The target is bacterial mannose-1-phosphate guanylyltransferase 1.

Target sequence: MESSQNGIYLEVGKRPWGEYYVLQDEEYFKLKKIVVNPGQRLSYQYHFKRQEFWTVVKGNAVVTLEGEEHLLGYGESIFIPREAKHRIENRSSETLEFVEVQTGSYFGEDDIVRIEDDYQRD

Starting nanobody, numbered sequentially like the target: QVQLVESGGGLVQAGGSLRLSCAVSGRTSSIYQMGWFRQAPGKEREFVATISVKRGIKLYADSVKGRFTISRDTAKNMVFLQMNSLKIEDTALYYCAVEVRLSDSPYDDDDYEKYWGQGTQVTVSS

Predicted complex (target, then binder):
């Protein structure tokens, strides 16, 4: 008998900026936990057909929403509307963890516009 | 690994039309989205339009909806931007861009590479 390497997660992914843990993937919503390493930030992006709800569960986040910075600590949340440009950043020396709930009519990768990417490229 | 060459820019009167082309070469098999961005002097680069490779889903910035049409030639790895009813505000350097998926995971929205062309200038005069 072979034990699961992911435990309760549908998928665990590791990236230079941190990790993601998929908890639920339904037709009507998705649920992930996202881990952001010290000093790292994710892409500045928006999407047309889904919205997101972010809750910090460990550490401190700087969330840029339509160009305005919002500081979030443990237990604090922010709503990311459809088409709103957003990014989360860990400016601290400690790990940031947040839970992301996605709701909407479509969750595919081809609904995302990515504006900035820190991990390359010419 | 991916090269992009834009063409079709130029000087045009307000109300006129231009068609931009972008030829994509190199390792193109992992491209999942292609599109156009633009940058006016003193402004940040902004999204114009994208088209997905697999499903052909088209996205447009509000400022260009109804005036611009993105399309692609699947056989030739080309993407086009038909720009109609041009306004002075459309003056910018227009970049072709493609996104390559690095992972086959459907859950990873941040695991991509983006490639940019050199840009083609569009100047709209009154």
């Amino acid at each position: 008998m072979e034990s699961s390497q992911n435990g309760i997660y549908l998928e665990v992914g590791k990236r230079p900026w941190g990790e993601y843990y998929v908890l639920q993937d339904e037709e009507y919503f998705k649920l992930k936990k996202i881990v952001v390493n010290p000093g790292q930030r994710l892409s500045y992006q928006y999407h047309f057909k889904r919205q997101e709800f972010w809750t910090v569960v460990k550490g401190n986040a700087v969330v840029t929403l339509e160009g305005e910075e919002h500081l979030l600590g443990y237990g604090e949340s922010i709503f990311i509307p459809r088409e709103a440009k957003h990014r989360i950043e860990n400016r601290s020396s400690e790990t940031l963890e947040f839970v992301e709930v996605q709701t909407g009519s479509y969750f595919g990768e081809d609904d995302i516009v990515r504006i900035e990417d820190d991990y390359q490229r010419d | 690994q991916v090269q992009l060459v834009e063409s079709g820019g130029g000087l045009v009167q307000a109300g006129g039309s231009l068609r931009l082309s972008c030829a994509v070469s190199g390792r193109t098999s992992s491209i999942y989205q292609m599109g156009w961005f633009r940058q006016a002097p003193g402004k940040e680069r902004e999204f114009v339009a994208t088209i997905s490779v697999k499903r052909g889903i088209k996205l447009y910035a509000d400022s260009v909806k109804g005036r611009f049409t993105i399309s692609r030639d699947t056989a030739k790895n080309m993407v086009f931007l038909q720009m109609n009813s041009l306004k002075i505000e459309d003056t910018a350097l227009y970049y072709c861009a493609v996104e390559v998926r690095l992972s086959d995971s459907p859950y990873d929205d941040d695991d991509y590479e983006k490639y940019w062309g050199q840009g083609t200038q569009v100047t709209v005069s009154s």

All structures and outcomes here are computed, so each change in binding is a prediction and not a measurement.

Problem: What does p.Tyr107Met, in the binder's CDR3, do to the starting design, our first reference?

Solution: The variant is expected to be a weaker binder. Tyr107 rests against target Glu11, Val22 and Asp25 and hydrogen-bonds to Asp25. Methionine has neither ring nor hydroxyl, and no reliable pose emerges.

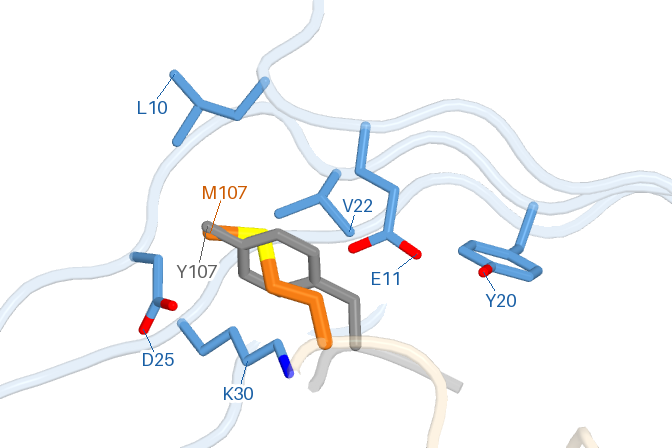
p.Tyr107Met near target Glu11, Val22 and Asp25, with the old side chain gray, the new one orange and target residues blue. Each close-up shows one of several predicted models, with close polar atoms joined by dashes; the description keeps to bonds found in a majority of the models.

Problem: How does p.Leu59His + p.Glu113Val, in CDR2 and CDR3, fare?

Solution: We expect a weaker binder. In the reference, Leu59 touches target Phe48 and Asp111, while Glu113 lies against target Gln120 and Arg121. The variant cannot be placed confidently, and neither change can be singled out.

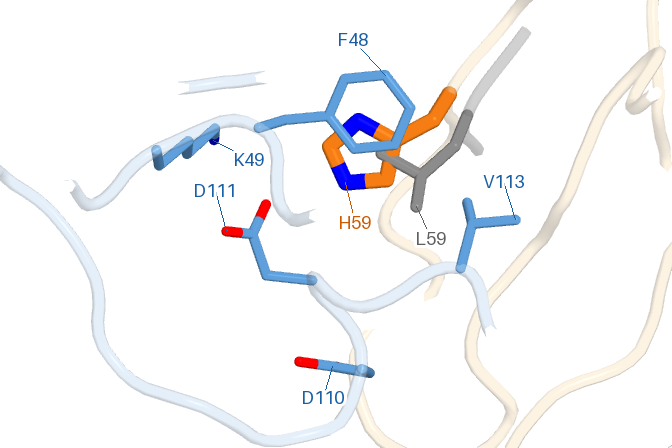
p.Leu59His beside target Phe48 and Asp111.

Problem: What about p.Ile57Pro + p.Leu102Asp, in the same loops?

Solution: Predicted binding is about the same, and the reference stays. Position 57 trades target Asp110 for Lys49 and Tyr106, while binder Arg55 loses its hold on that tyrosine. Leu102 only grazes target Arg121, so aspartate has little to give up.

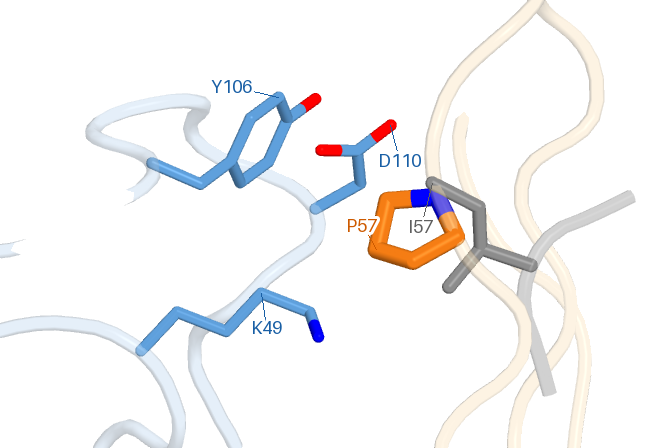
p.Ile57Pro among target Lys49, Tyr106 and Asp110.

Problem: What follows from p.Tyr32Phe + p.Glu113Ile, in CDR1 and CDR3?

Solution: This design is expected to be a stronger binder and becomes the reference. Phe32 loses tyrosine's hydrogen bond to target Arg114 but lies against both Glu109 and Asp110. Ile113 keeps only target Gln120, and binder Arg55 gains a salt bridge to target Asp110. The credit cannot be divided between the changes.

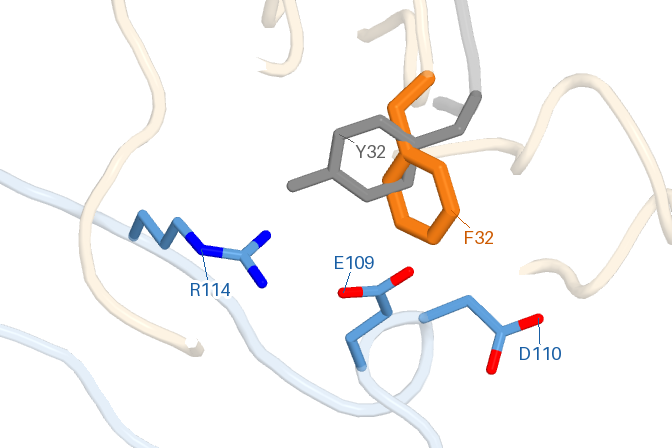
p.Tyr32Phe with target Glu109, Asp110 and Arg114.

Problem: How does p.Tyr107Met behave in this reference?

Solution: A weaker binder is expected. Tyrosine covers target Glu11, Tyr20, Val22 and Asp25, whereas methionine merely brushes Tyr20 and Glu109. The hydrogen bonds to target Asp25 and Lys32 disappear. This strand surface probably suits a flat ring with a polar tip.

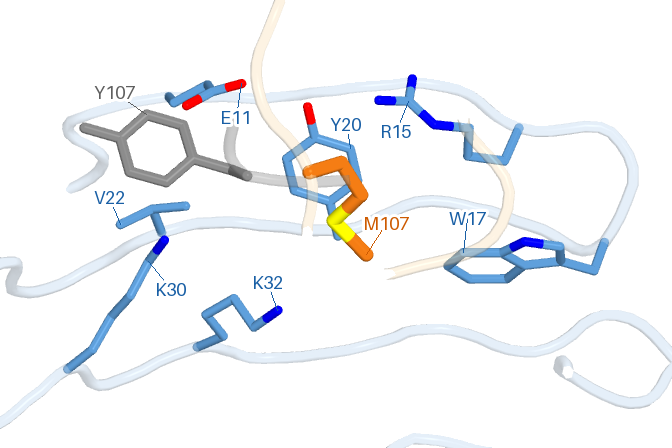
p.Tyr107Met near target Glu11, Tyr20, Val22 and Lys32.

Problem: And p.Tyr107Met + p.Asp110Asn, both in CDR3?

Solution: The pair is also expected to be a weaker binder. Met107 settles against target Glu109, abandoning tyrosine's contacts. Asn110 keeps target Leu42 but drops aspartate's hydrogen bonds to Ser43, and binder Ser105 lets go of target Glu11 and Tyr20.

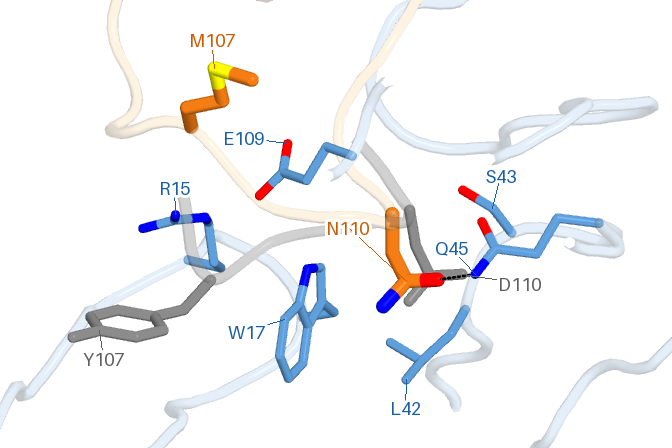
p.Tyr107Met + p.Asp110Asn near target Leu42, Ser43 and Glu109, with the old binder overlaid on the new pose.

Problem: What happens with p.Asp109Pro in CDR3?

Solution: Expected binding is essentially unchanged, so the reference stands. Asp109 forms salt bridges with target Lys32 and Arg50 and a backbone hydrogen bond to Arg114. Proline instead nestles against target Trp17, Tyr20 and Leu42. The new hydrophobic contact may roughly repay the lost polar bonds.

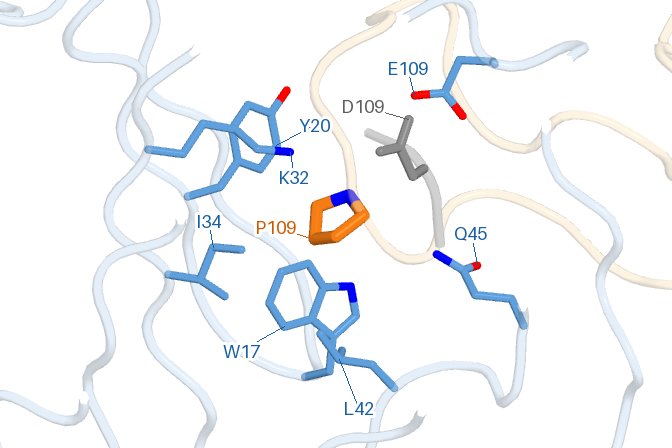
p.Asp109Pro among target Trp17, Tyr20, Lys32 and Leu42.

Problem: What does the combination p.Tyr107Met + p.Asp109Pro give?

Solution: It is expected to be a much weaker binder. Met107 hardly reaches target Lys32, and Pro109 finds no lasting partner. Both original residues bond to that lysine, so removing them together may leave this stretch of loop unanchored.

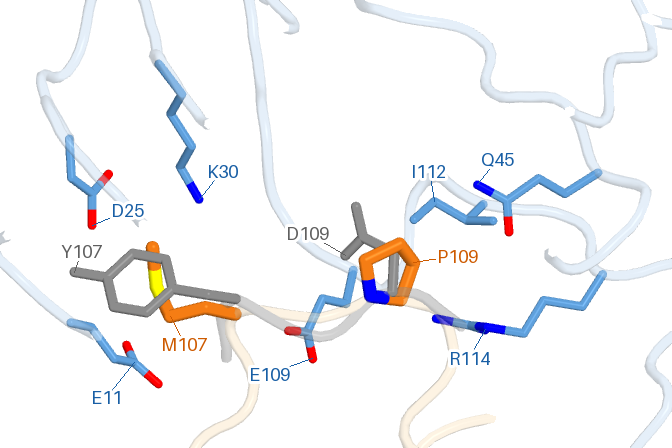
p.Tyr107Met + p.Asp109Pro near target Glu11, Asp25, Ile112 and Arg114.

Problem: Where does p.Pro106Asp + p.Asp110Asn take CDR3?

Solution: It gives what is expected to be a stronger binder, our new reference. Position 106 stays peripheral, skimming target Glu109 and now Lys30. Asn110 retains target Leu42 and a hydrogen bond to the Ser43 backbone, while binder Arg55 loses its salt bridge. These contacts do not explain the gain, and neither change is tested alone.

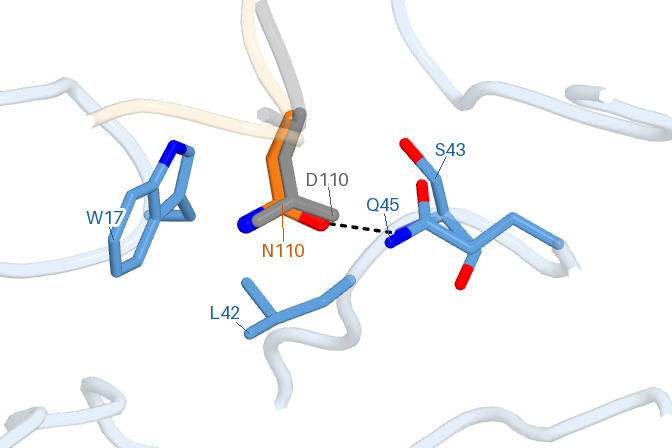
p.Asp110Asn beside target Trp17, Leu42 and Ser43.

Problem: What does p.Asp109Pro do in this background?

Solution: Here we expect a stronger binder, and the change is kept. In this reference, Asp109 pairs with target Arg50 but also sits close to target Glu52, Glu100 and Glu109. Proline preserves the backbone hydrogen bond to target Arg114 and plausibly relieves that repulsion. The same substitution can evidently depend on its neighbors.

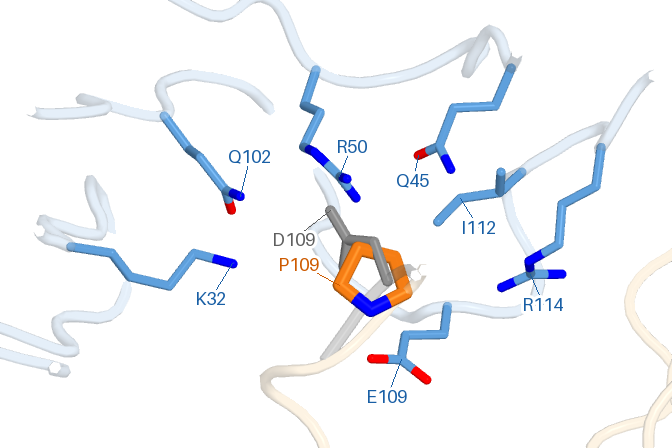
p.Asp109Pro near target Arg50, Glu109 and Arg114.

Problem: How does p.Phe32Ile + p.Asn110His compare?

Solution: A far weaker binder is expected. His110 reproduces asparagine's contacts with target Leu42 and Ser43. Ile32, however, loses the ring's contact with target Glu109 and Asp110 and scarcely touches Arg114. That makes position 32 the likelier cause, though the pair cannot prove it.

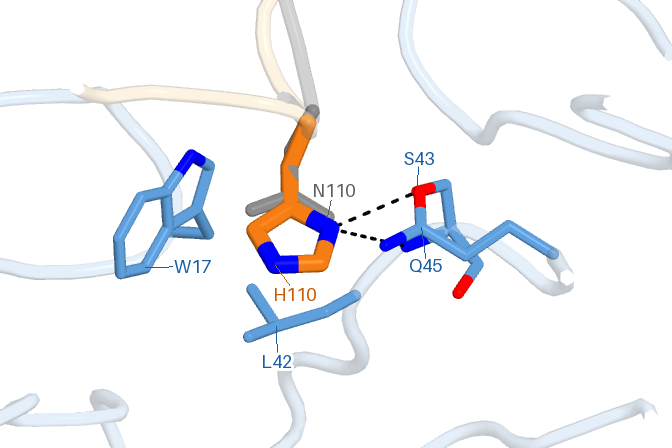
p.Asn110His next to target Leu42 and Ser43.

Problem: What comes of two arginines, p.Leu59Arg + p.Pro109Arg?

Solution: The result is expected to be a much weaker binder. Arg59 keeps target Phe48 and adds a salt bridge to Asp111. Arg109 pairs with target Glu52 and Glu100 but approaches the positive Lys32 and Arg50. Binder Gln33 also loses its hydrogen bonds. The mixed charges around position 109 may make either sign awkward there.

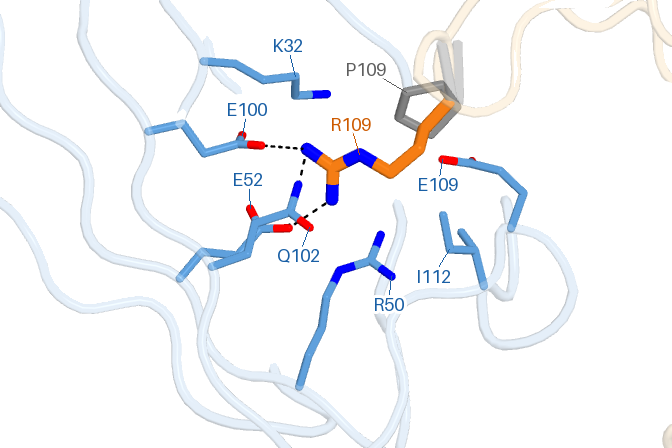
p.Pro109Arg among target Lys32, Arg50, Glu52 and Glu100.

Problem: What is the effect of p.Ser52Thr + p.Ser105Asp, in CDR2 and CDR3?

Solution: We expect a far weaker binder. Ser52 hydrogen-bonds to target Asp110, and Ser105 to target Glu11 and Tyr20. The variant has no trustworthy pose. Aspartate might repel Glu11, or threonine's extra methyl might crowd its site.

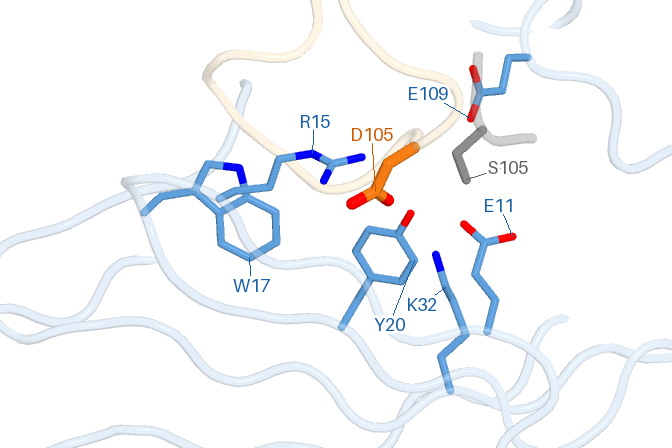
p.Ser105Asp near target Glu11 and Tyr20, with the variant overlaid on the earlier pose.

Problem: What does p.Phe32Leu do by itself?

Solution: This variant is expected to be a much weaker binder. Where phenylalanine lies against target Glu109 and Asp110, leucine only skims Glu109 and Arg114. Binder Pro109 also loses its backbone bond to target Arg114. Together with the isoleucine variant, this suggests that position 32 needs a ring's reach and shape.

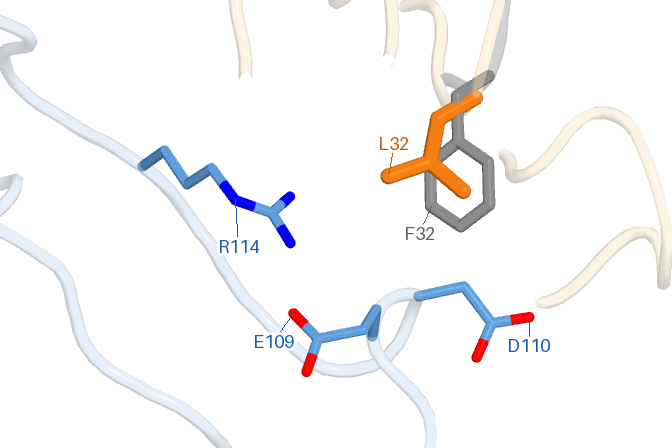
p.Phe32Leu beside target Glu109, Asp110 and Arg114.

Problem: How does the binder respond to p.Leu59Ala + p.Tyr107Ile?

Solution: It is expected to be a far weaker binder, and its placement is uncertain. Alanine offers less surface to target Phe48 and Asp111. Isoleucine, like methionine, cannot supply tyrosine's ring or its side-chain hydrogen bond to target Asp25. Both losses may contribute.

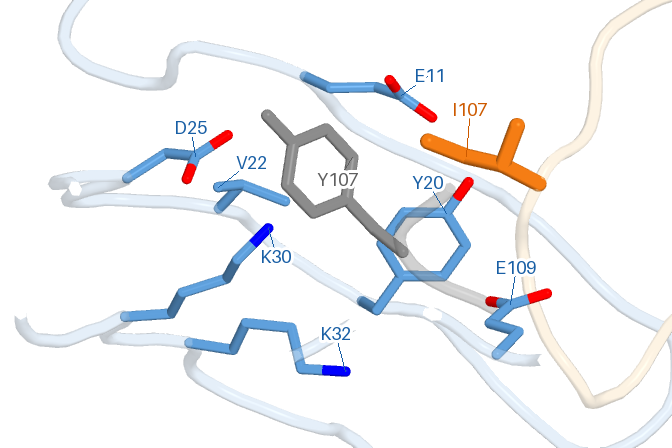
p.Tyr107Ile near target Tyr20, Val22 and Asp25, with the variant overlaid on the earlier pose.

Problem: What about p.Asp111Asn in CDR3?

Solution: This step yields what is expected to be a much stronger binder, and it becomes the reference. Asp111 has a salt bridge to target Arg15 and a hydrogen bond to Trp17, while asparagine makes no persistent contact. Binder Pro109, however, now rests against target Trp17, Tyr20 and Ile34. Removing the charge may let the loop settle onto this hydrophobic patch.

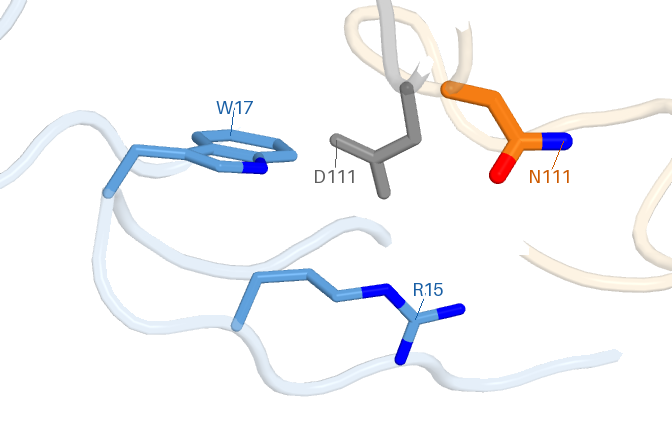
p.Asp111Asn with target Arg15 and Trp17.

Problem: What does p.Gln33Asp do in CDR1?

Solution: A much weaker binder is expected, with no dependable pose. Gln33 hydrogen-bonds to target Arg114 and the backbone of Ile112. Aspartate might attract the arginine, but it is shorter and lacks a side-chain donor, so it probably cannot bridge both.

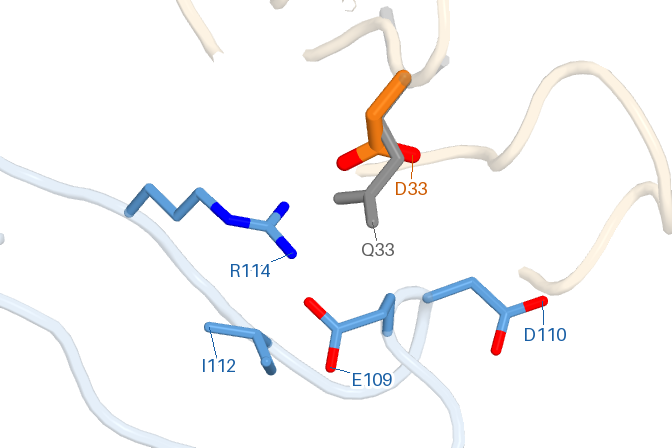
p.Gln33Asp near target Ile112 and Arg114, with the variant overlaid on the earlier pose.

The best design carries p.Tyr32Phe + p.Pro106Asp + p.Asp109Pro + p.Asp110Asn + p.Asp111Asn + p.Glu113Ile. It has a confidently modelled interface and is expected to be a far stronger binder than the starting nanobody.

Final sequence: QVQLVESGGGLVQAGGSLRLSCAVSGRTSSIFQMGWFRQAPGKEREFVATISVKRGIKLYADSVKGRFTISRDTAKNMVFLQMNSLKIEDTALYYCAVEVRLSDSDYDPNNYIKYWGQGTQVTVSS

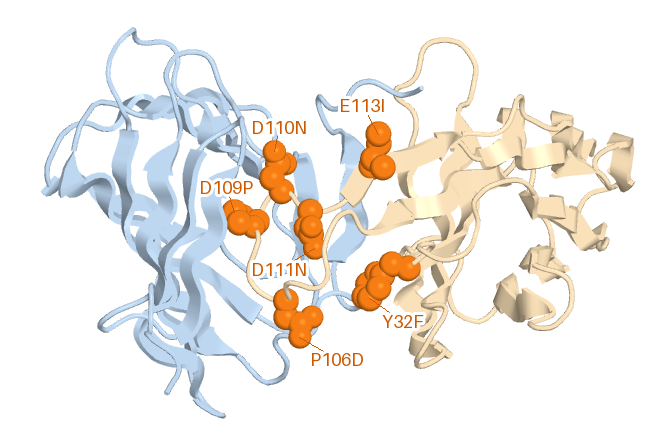
The final complex, with the target pale blue, the binder pale orange and side chains that differ from the start as orange spheres.

For this target, the predictions favor two aromatic anchors on the binder: Tyr107 over target Glu11, Tyr20, Val22 and Asp25, and a ring at position 32 against target Glu109 and Asp110. They also favor Gln33, whose neutral amide reaches target Ile112 and Arg114. Binder Leu59, against target Phe48, and the small hydroxyls of Ser52 and Ser105 look worth keeping, although they are only altered in paired changes.

In CDR3, the predictions favor a neutral stretch at positions 109 to 111, with proline against target Trp17, Tyr20, Ile34 and Leu42, followed by two asparagines. Binder Glu99 and Asp108 keep their salt bridges to target Arg114 and Arg15. The choices to avoid are aliphatic replacements for either ring, aspartate at position 33 and, probably, a charge at position 109, where a salt bridge can bring repelling neighbors with it.